# A nanobody against a SprT-like domain

The target was a SprT-like domain-containing protein from Pseudomonadota.

Target sequence: MDLSVAEALAQRELRRFPQLADWSFGWNRRRRAHGLCRYDRCRIELSALLTAREPDSALILNTIRHEIAHALAGPRAGHGPRWRVWAERVGCTHIASTRAASPEAEPLPARYVLVAIVDGQEQVICHYHRRPSRAFLDSLPHRHVRGRPETRGTLRLERVKTTG

Starting nanobody, numbered sequentially: QVQLVESGGGLVQAGGSLRLSCAASGSIDDAIQAGWYRQAPGKQRELVAAILFDELTYYADSVKGRFTLSRDNAKNTVYLQMNSLKPEDTAVYYCNVIHETSYWGQGTQVTVSS

Predicted starting complex, target first:
């Protein structure tokens, strides 16, 4: 599949979900994992090599949706009930498991969360493994959740506490 | 961030040649993909030619044997040599480089008159 077409498809699929407004798409050089959910970057990724070799666009779309379901379900969901609810909503089939092909497709653990007030409730909108840059943190007062301009000024970074 | 600047477009008669250049502001040695796309008026953007992982060169069927993709890593530049140009090659040509994310140039117009 042409990488530009796959990129456009991933961007279109991300735009379906306002909760993922600060999420992006990227490429990686992995040879065995078809897709990856990067909580540390708020990014879904595809293998450039495996995508370029895959003639069936339906499989690429399913991989994109699989990683979007991880992004929506959060870092602790794995393939559990919350992930399965989101997988169904986004249109990912359970049996098209590019994640099952590689353990490296497991999301990185989140150490930080970006939160906003959405509809009067605190919601986690992004997860990070590494602390975001100073420039990004300085930009937070001017940011809002995509499609929700009323969330401007409510964004803050929090460290994920582990109860050990 | 990588910035891409295309040059070498213009007006040419059918059967003529043009060489497009794309200068990158950073290294292209480790790019996942480096190549050219084009978009004609009222049409979708299409892949013309690309090098994937420094290993695989792709050409669209419509340009095979007429166009040659090359690169100069020392100059961080990608070239598209376009020979035997046809009116149907008229389009805006876009340079593309992929590292972790996709980078695009502003485009250069190629117009082939009959």
């Amino acid at each position: 599949m042409d990488l530009s077409v796959a990129e456009a498809l991933a961007q279109r699929e991300l735009r379906r979900f306002p909760q993922l407004a600060d999420w992006s798409f990227g490429w990686n050089r992995r040879r065995r994992a078809h897709g990856l959910c990067r909580y540390d970057r708020c990014r879904i990724e595809l293998s450039a090599l495996l995508t370029a070799r895959e003639p069936d666009s339906a499989l690429i779309l399913n991989t994109i949706r699989h990683e979007i379901a991880h992004a929506l379900a959060g870092p602790r969901a794995g393939h559990g009930p919350r992930w399965r609810v989101w997988a169904e909503r986004v249109g990912c089939t359970h049996i098209a498991s590019t994640r099952a092909a590689s353990p490296e497709a497991e999301p990185l653990p989140a150490r930080y969360v970006l939160v906003a007030i959405v509809d009067g409730q605190e919601q986690v909108i992004c997860h990070y493994h590494r602390r975001p840059s100073r420039a990004f943190l300085d930009s937070l007062p001017h940011r809002h959740v995509r499609g929700r301009p009323e969330t401007r000024g409510t964004l803050r970074l929090e460290r994920v506490k582990t109860t050990g | 961030q990588v910035q891409l600047v295309e040059s070498g477009g213009g007006l040419v008669q059918a059967g003529g040649s043009l060489r497009l250049s794309c200068a990158a502001s950073g290294s292209i040695d480790d790019a996942i993909q480096a190549g050219w796309y084009r978009q004609a008026p009222g049409k979708q953007r299409e892949l013309v030619a690309a090098i994937l992982f420094d290993e695989l060169t792709y050409y669209a069927d419509s340009v095979k044997g007429r166009f040659t993709l090359s690169r100069d890593n020392a100059k961080n530049t990608v070239y598209l040599q376009m020979n035997s140009l046809k009116p149907e090659d008229t389009a805006v040509y876009y340079c593309n480089v992929i590292h972790e994310t996709s980078y695009w140039g502003q485009g250069t117009q190629v117009t082939v008159s009959s």

All structures and outcomes here came from a predictive model, and none was tested by experiment.

## CDR2 and CDR1

The first mutant had alanine in place of Leu52 and tyrosine in place of Phe53, both in CDR2. Leu52 had grazed the target's Leu3 and Ala52, while Phe53 lay against target Arg29, Ala48 and Leu49. It was a far poorer predicted binder than the start, with no reliable pose. A shortened side chain or an added hydroxyl may have suited this largely nonpolar patch badly.

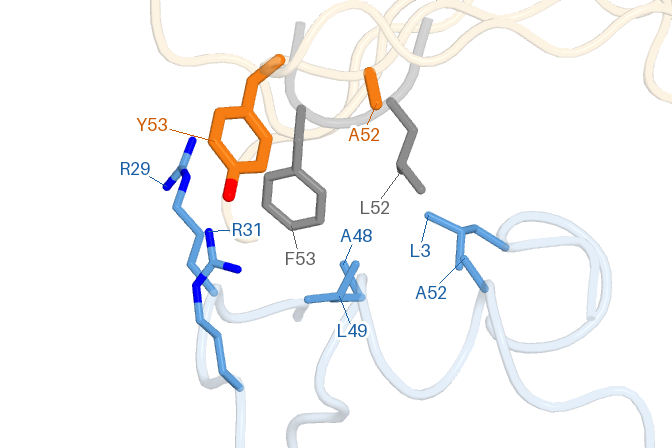
Ala52 and Tyr53 on the earlier pose near target Arg29, Ala48 and Leu49, with old side chains gray, new ones orange and target residues blue. Here and below, any dashes link polar atoms that lie close in one sampled model; a bond that most other predictions lack is treated as absent in the text.

The next mutant again had tyrosine in place of Phe53, now with threonine in place of CDR1's Ile32, which had rested on target Trp27, Arg29 and Ala48. It scored below the start and could not be placed with confidence. Both swaps added polarity at packing positions, so either might have been responsible.

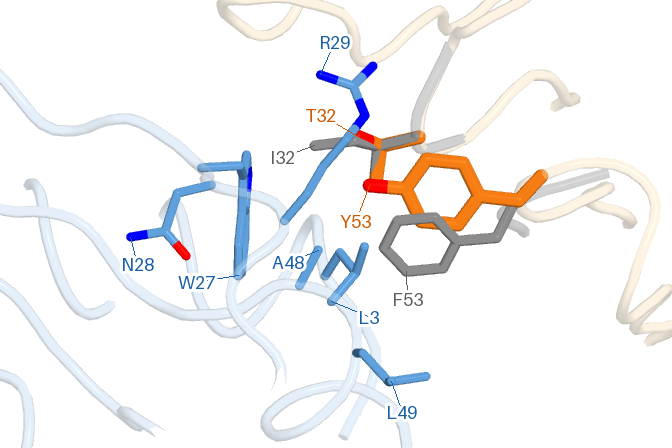
Thr32 and Tyr53 on the earlier pose near target Trp27, Arg29 and Leu49.

## CDR1 and CDR3

Proline in place of Asp30 came with glutamine in place of Thr101. In CDR1, Asp30's backbone had hydrogen-bonded to target Arg29; in CDR3, Thr101 had brushed target Phe25. The pair was predicted to be harmful, and the binding geometry became uncertain. Proline restricts the backbone and may have disturbed that bond, though the glutamine could also have mattered.

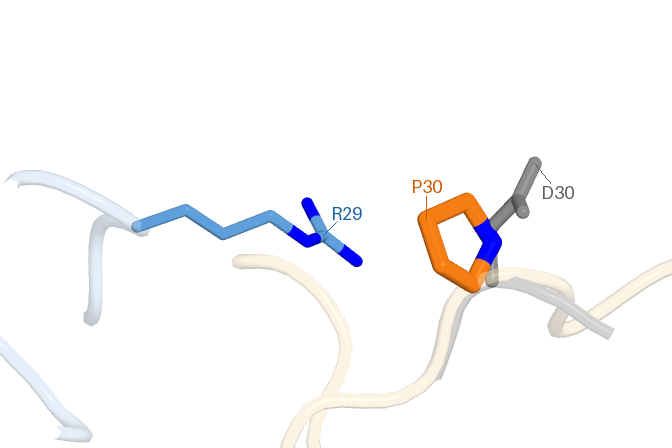
Pro30 on the earlier pose beside target Arg29.

Another mutant carried tyrosine in place of both Gln33 and His99. The first, in CDR1, had packed against target Leu3, and the second, in CDR3, had skimmed target Trp27 and Arg29. The modelled interaction got stronger, making this the running best. Tyr33 still met Leu3, and Tyr99 only grazed Trp27. Elsewhere, the binder's Leu52 settled onto target Ala48 and Leu49, Phe53 left Ala48, and Glu100 gained a salt bridge with target Arg43. The rings may have reseated the loops, but their separate effects were unknown.

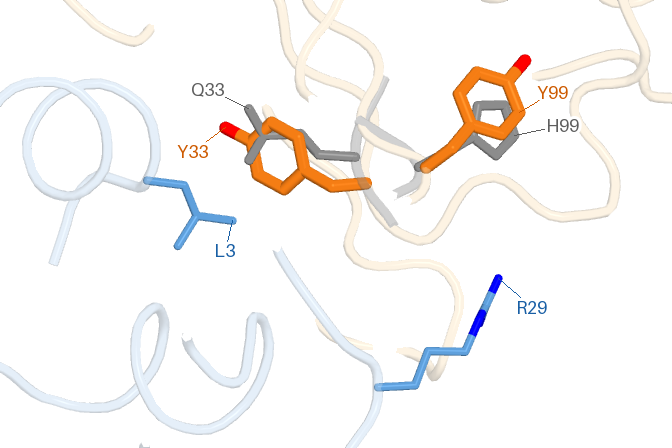
Tyr33 and Tyr99 with target Leu3 and Arg29.

Isoleucine in place of Leu52, now resting on target Ala48 and Leu49, was combined with histidine in place of Tyr99, which lay lightly against target Trp27. This mutant scored far below the running best and had no dependable pose. Isoleucine branches closer to the backbone and may have fitted poorly, or the tyrosine may have been needed.

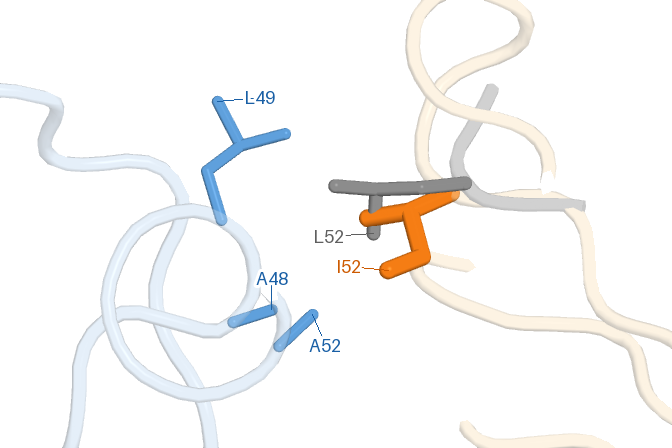
Ile52 with target Ala48, Leu49 and Ala52.

Next came tyrosine in place of Ile32 and methionine in place of Glu100. Ile32 had packed against target Trp27, Asn28 and Arg29. Glu100 had formed a backbone-to-backbone hydrogen bond with target Trp27 and salt bridges with Arg41 and Arg43. The modelled interaction got much weaker, and no convincing pose emerged. Methionine could not pair with the arginines, and tyrosine may have crowded the site.

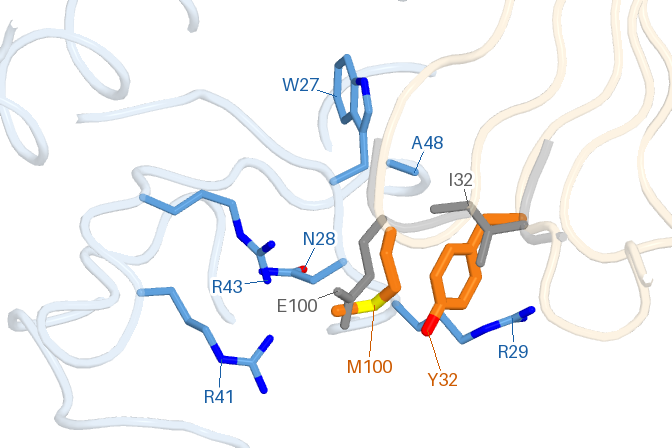
Tyr32 and Met100 on the earlier pose near target Trp27, Arg29, Arg41 and Arg43.

Tyrosine in place of Ile32 was then tried alone, against the same stretch from target Trp27 to Arg29. It too was predicted to be very harmful and left the pose unresolved. This swap thus sufficed for a large loss, leaving the cost of methionine unknown. The site probably favored a compact, nonpolar side chain over a bulky ring.

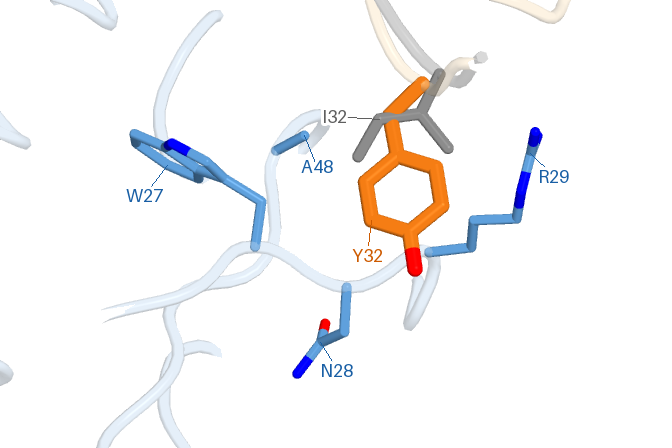
Tyr32 on the earlier pose near target Trp27, Asn28 and Arg29.

## The edges of the interface

The following mutant had valine in place of CDR1's Ala34 and leucine in place of CDR2's Tyr58, neither of which had touched the target consistently. It was a better predicted binder and became the running best. The new residues made no lasting contact either, so contacts did not explain the gain. An effect on the nanobody's own loop structure was one possibility.

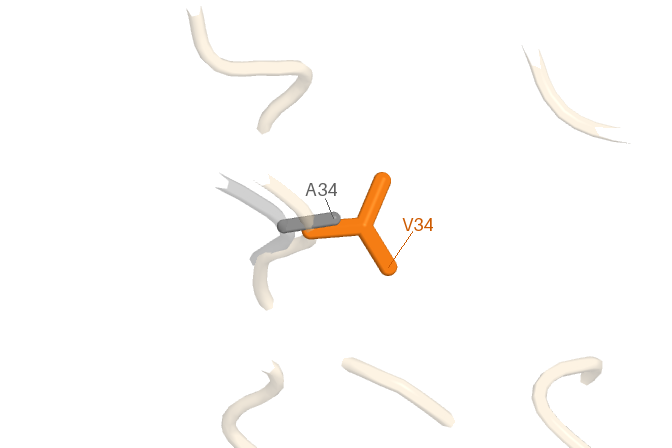
Val34, with no target residue near enough to draw.

Glycine in place of Ser102 changed a CDR3 residue that had hydrogen-bonded to target Glu7 at the start but only brushed it in the running best. The mutant scored far lower. Glycine still brushed Glu7, so the contacts revealed little. Losing the hydroxyl or loosening the backbone might have been the cause.

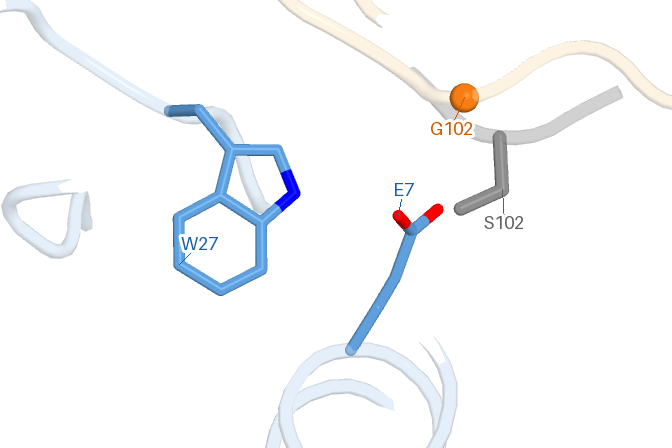
Gly102 with target Glu7 and Trp27.

Isoleucine in place of Thr101, which had only glancing contact with target Phe25, was predicted to be harmless but brought no clear gain, and was not kept. It grazed target Phe25 and Arg43, while the binder's Ile98 lost its packing on target Leu3. This position seemed peripheral enough to tolerate a similarly branched residue.

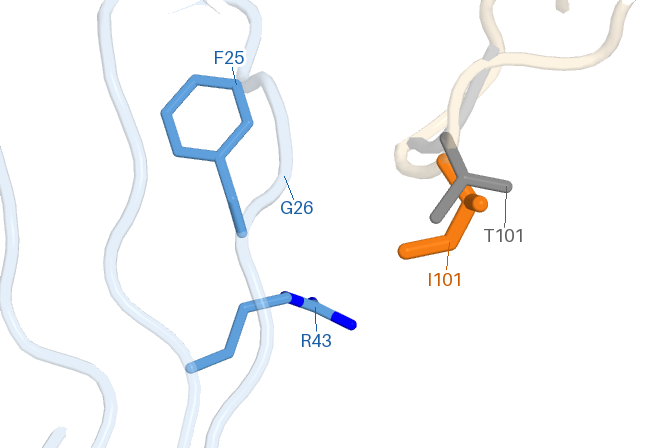
Ile101 with target Phe25, Gly26 and Arg43.

## CDR2 and its neighbouring loops

Aspartate in place of Ala31 was paired with glycine in place of Leu52. Ala31, in CDR1, had just reached target Arg29, and Leu52 had covered target Ala48 and Leu49. The result was a much poorer predicted binder with no trustworthy pose. Glycine removed the leucine's nonpolar surface, a plausible cause, although the aspartate could not be ruled out.

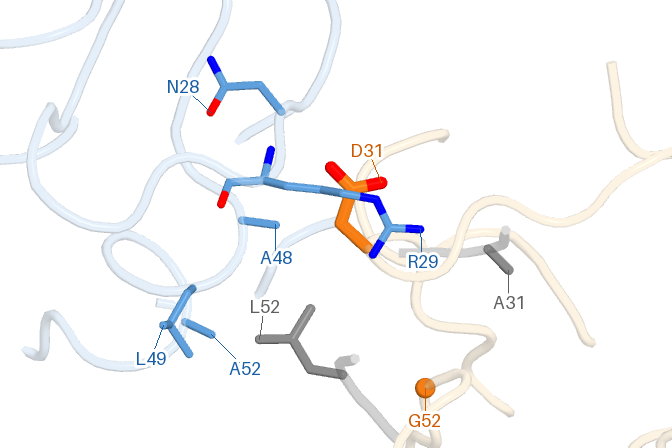
Asp31 and Gly52 on the earlier pose near target Arg29, Ala48 and Leu49.

Serine in place of Leu56 altered a CDR2 residue that had skimmed target Arg53. The swap was predicted to be helpful and gave the new running best. Ser56 lightly touched target Leu49 and Arg53. The binder's Asp54 gained a salt bridge with Arg53, and Ala31 a backbone hydrogen bond to target Arg29. Meanwhile, binder Leu52 left target Ala48, and Glu55 lost its salt bridge with target Arg31. The smaller, polar side chain may have let the loop settle with Asp54 facing Arg53.

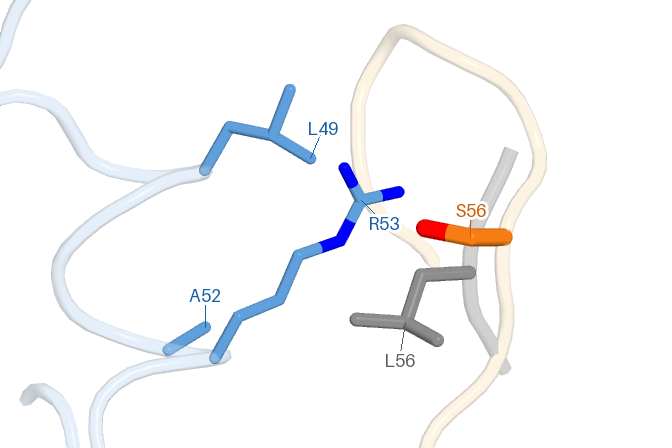
Ser56 with target Leu49, Ala52 and Arg53.

Glycine in place of Ser56, at the fringe of target Leu49 and Arg53, came with lysine in place of Ser102, which was again hydrogen-bonded to target Glu7. The modelled interaction got far weaker, and the binder's placement was uncertain. Despite its complementary charge, lysine may have been too long for Glu7, or glycine may have slackened CDR2.

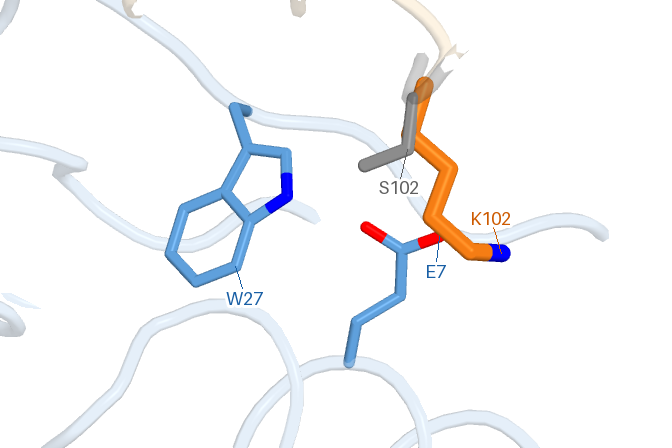
Lys102 on the earlier pose near target Glu7 and Trp27.

Glutamate in place of Asp54 lengthened the salt-bridge partner of target Arg53 by one carbon. This mutant scored far below the running best. The pose shifted, and Glu54 made no consistent contact. Instead, the binder's Glu55 paired with target Arg31 and Arg53, and Leu52 regained target Ala48. Charge alone was apparently insufficient, and aspartate's shorter reach seemed to matter.

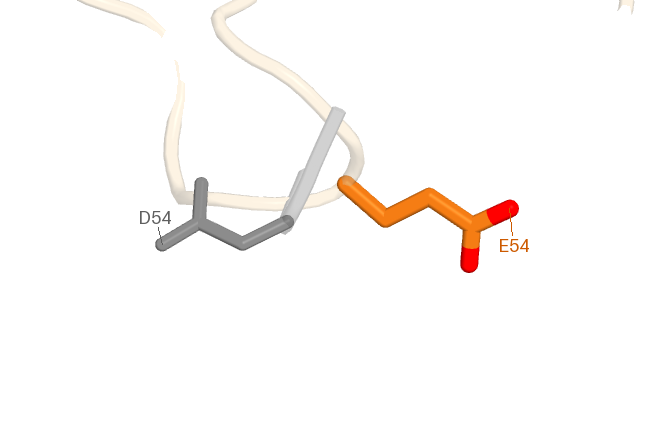
Glu54, with the old binder laid onto the new pose and no target residue near enough to draw.

Phenylalanine in place of Leu52, which had packed on target Leu49, accompanied leucine in place of Asp54, the partner of target Arg53. Together they were predicted to be very harmful. Phe52 lay against target Leu3 and Ala52, Leu54 found no stable partner, and the binder's Phe53 lost target Leu49. The missing salt bridge fitted the glutamate result, though the larger ring may also have displaced the loop.

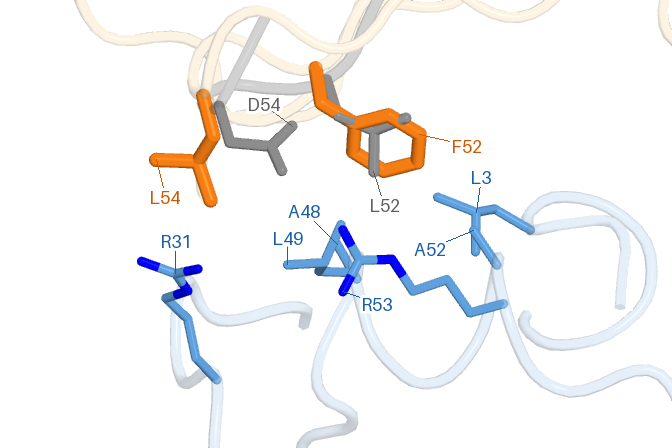
Phe52 and Leu54 with target Leu3, Leu49, Ala52 and Arg53.

## The whole interface

The best design carried Tyr33, Val34, Ser56, Leu58 and Tyr99. It was a far better predicted binder than the start, with a confidently modelled interface.

Final sequence: QVQLVESGGGLVQAGGSLRLSCAASGSIDDAIYVGWYRQAPGKQRELVAAILFDESTLYADSVKGRFTLSRDNAKNTVYLQMNSLKPEDTAVYYCNVIYETSYWGQGTQVTVSS

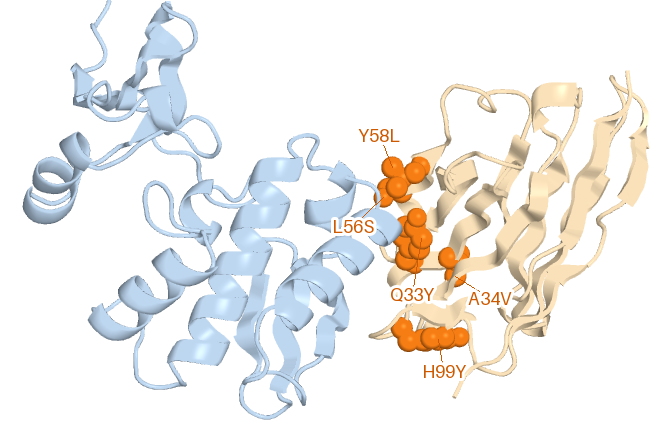
The final complex, with the target pale blue, the binder pale orange and the changed side chains as orange spheres.

The predictions favored nonpolar packing at the centre: binder Ile32 on target Trp27 to Arg29, Leu52 and Phe53 on target Leu49, and Tyr33 and Ile98 on target Leu3. Around this core they favored acids facing the target's arginines, with a short Asp54 for Arg53 and Glu100 for Arg41 and Arg43. Small polar serines suited binder position 56 and position 102, opposite target Glu7.

The favored pose also used backbone hydrogen bonds from binder Asp30 and Ala31 to target Arg29, and from Glu100 to target Trp27. Framework residues Tyr37 and Trp104, never varied, covered target Asp2 and Ser4.

The clearest swaps to avoid, by these predictions, were tyrosine at binder position 32, glutamate at 54 and glycine at 102. Every mutant that replaced Leu52 or Phe53 also scored lower, but each carried a second swap, so the case for keeping those residues was less direct.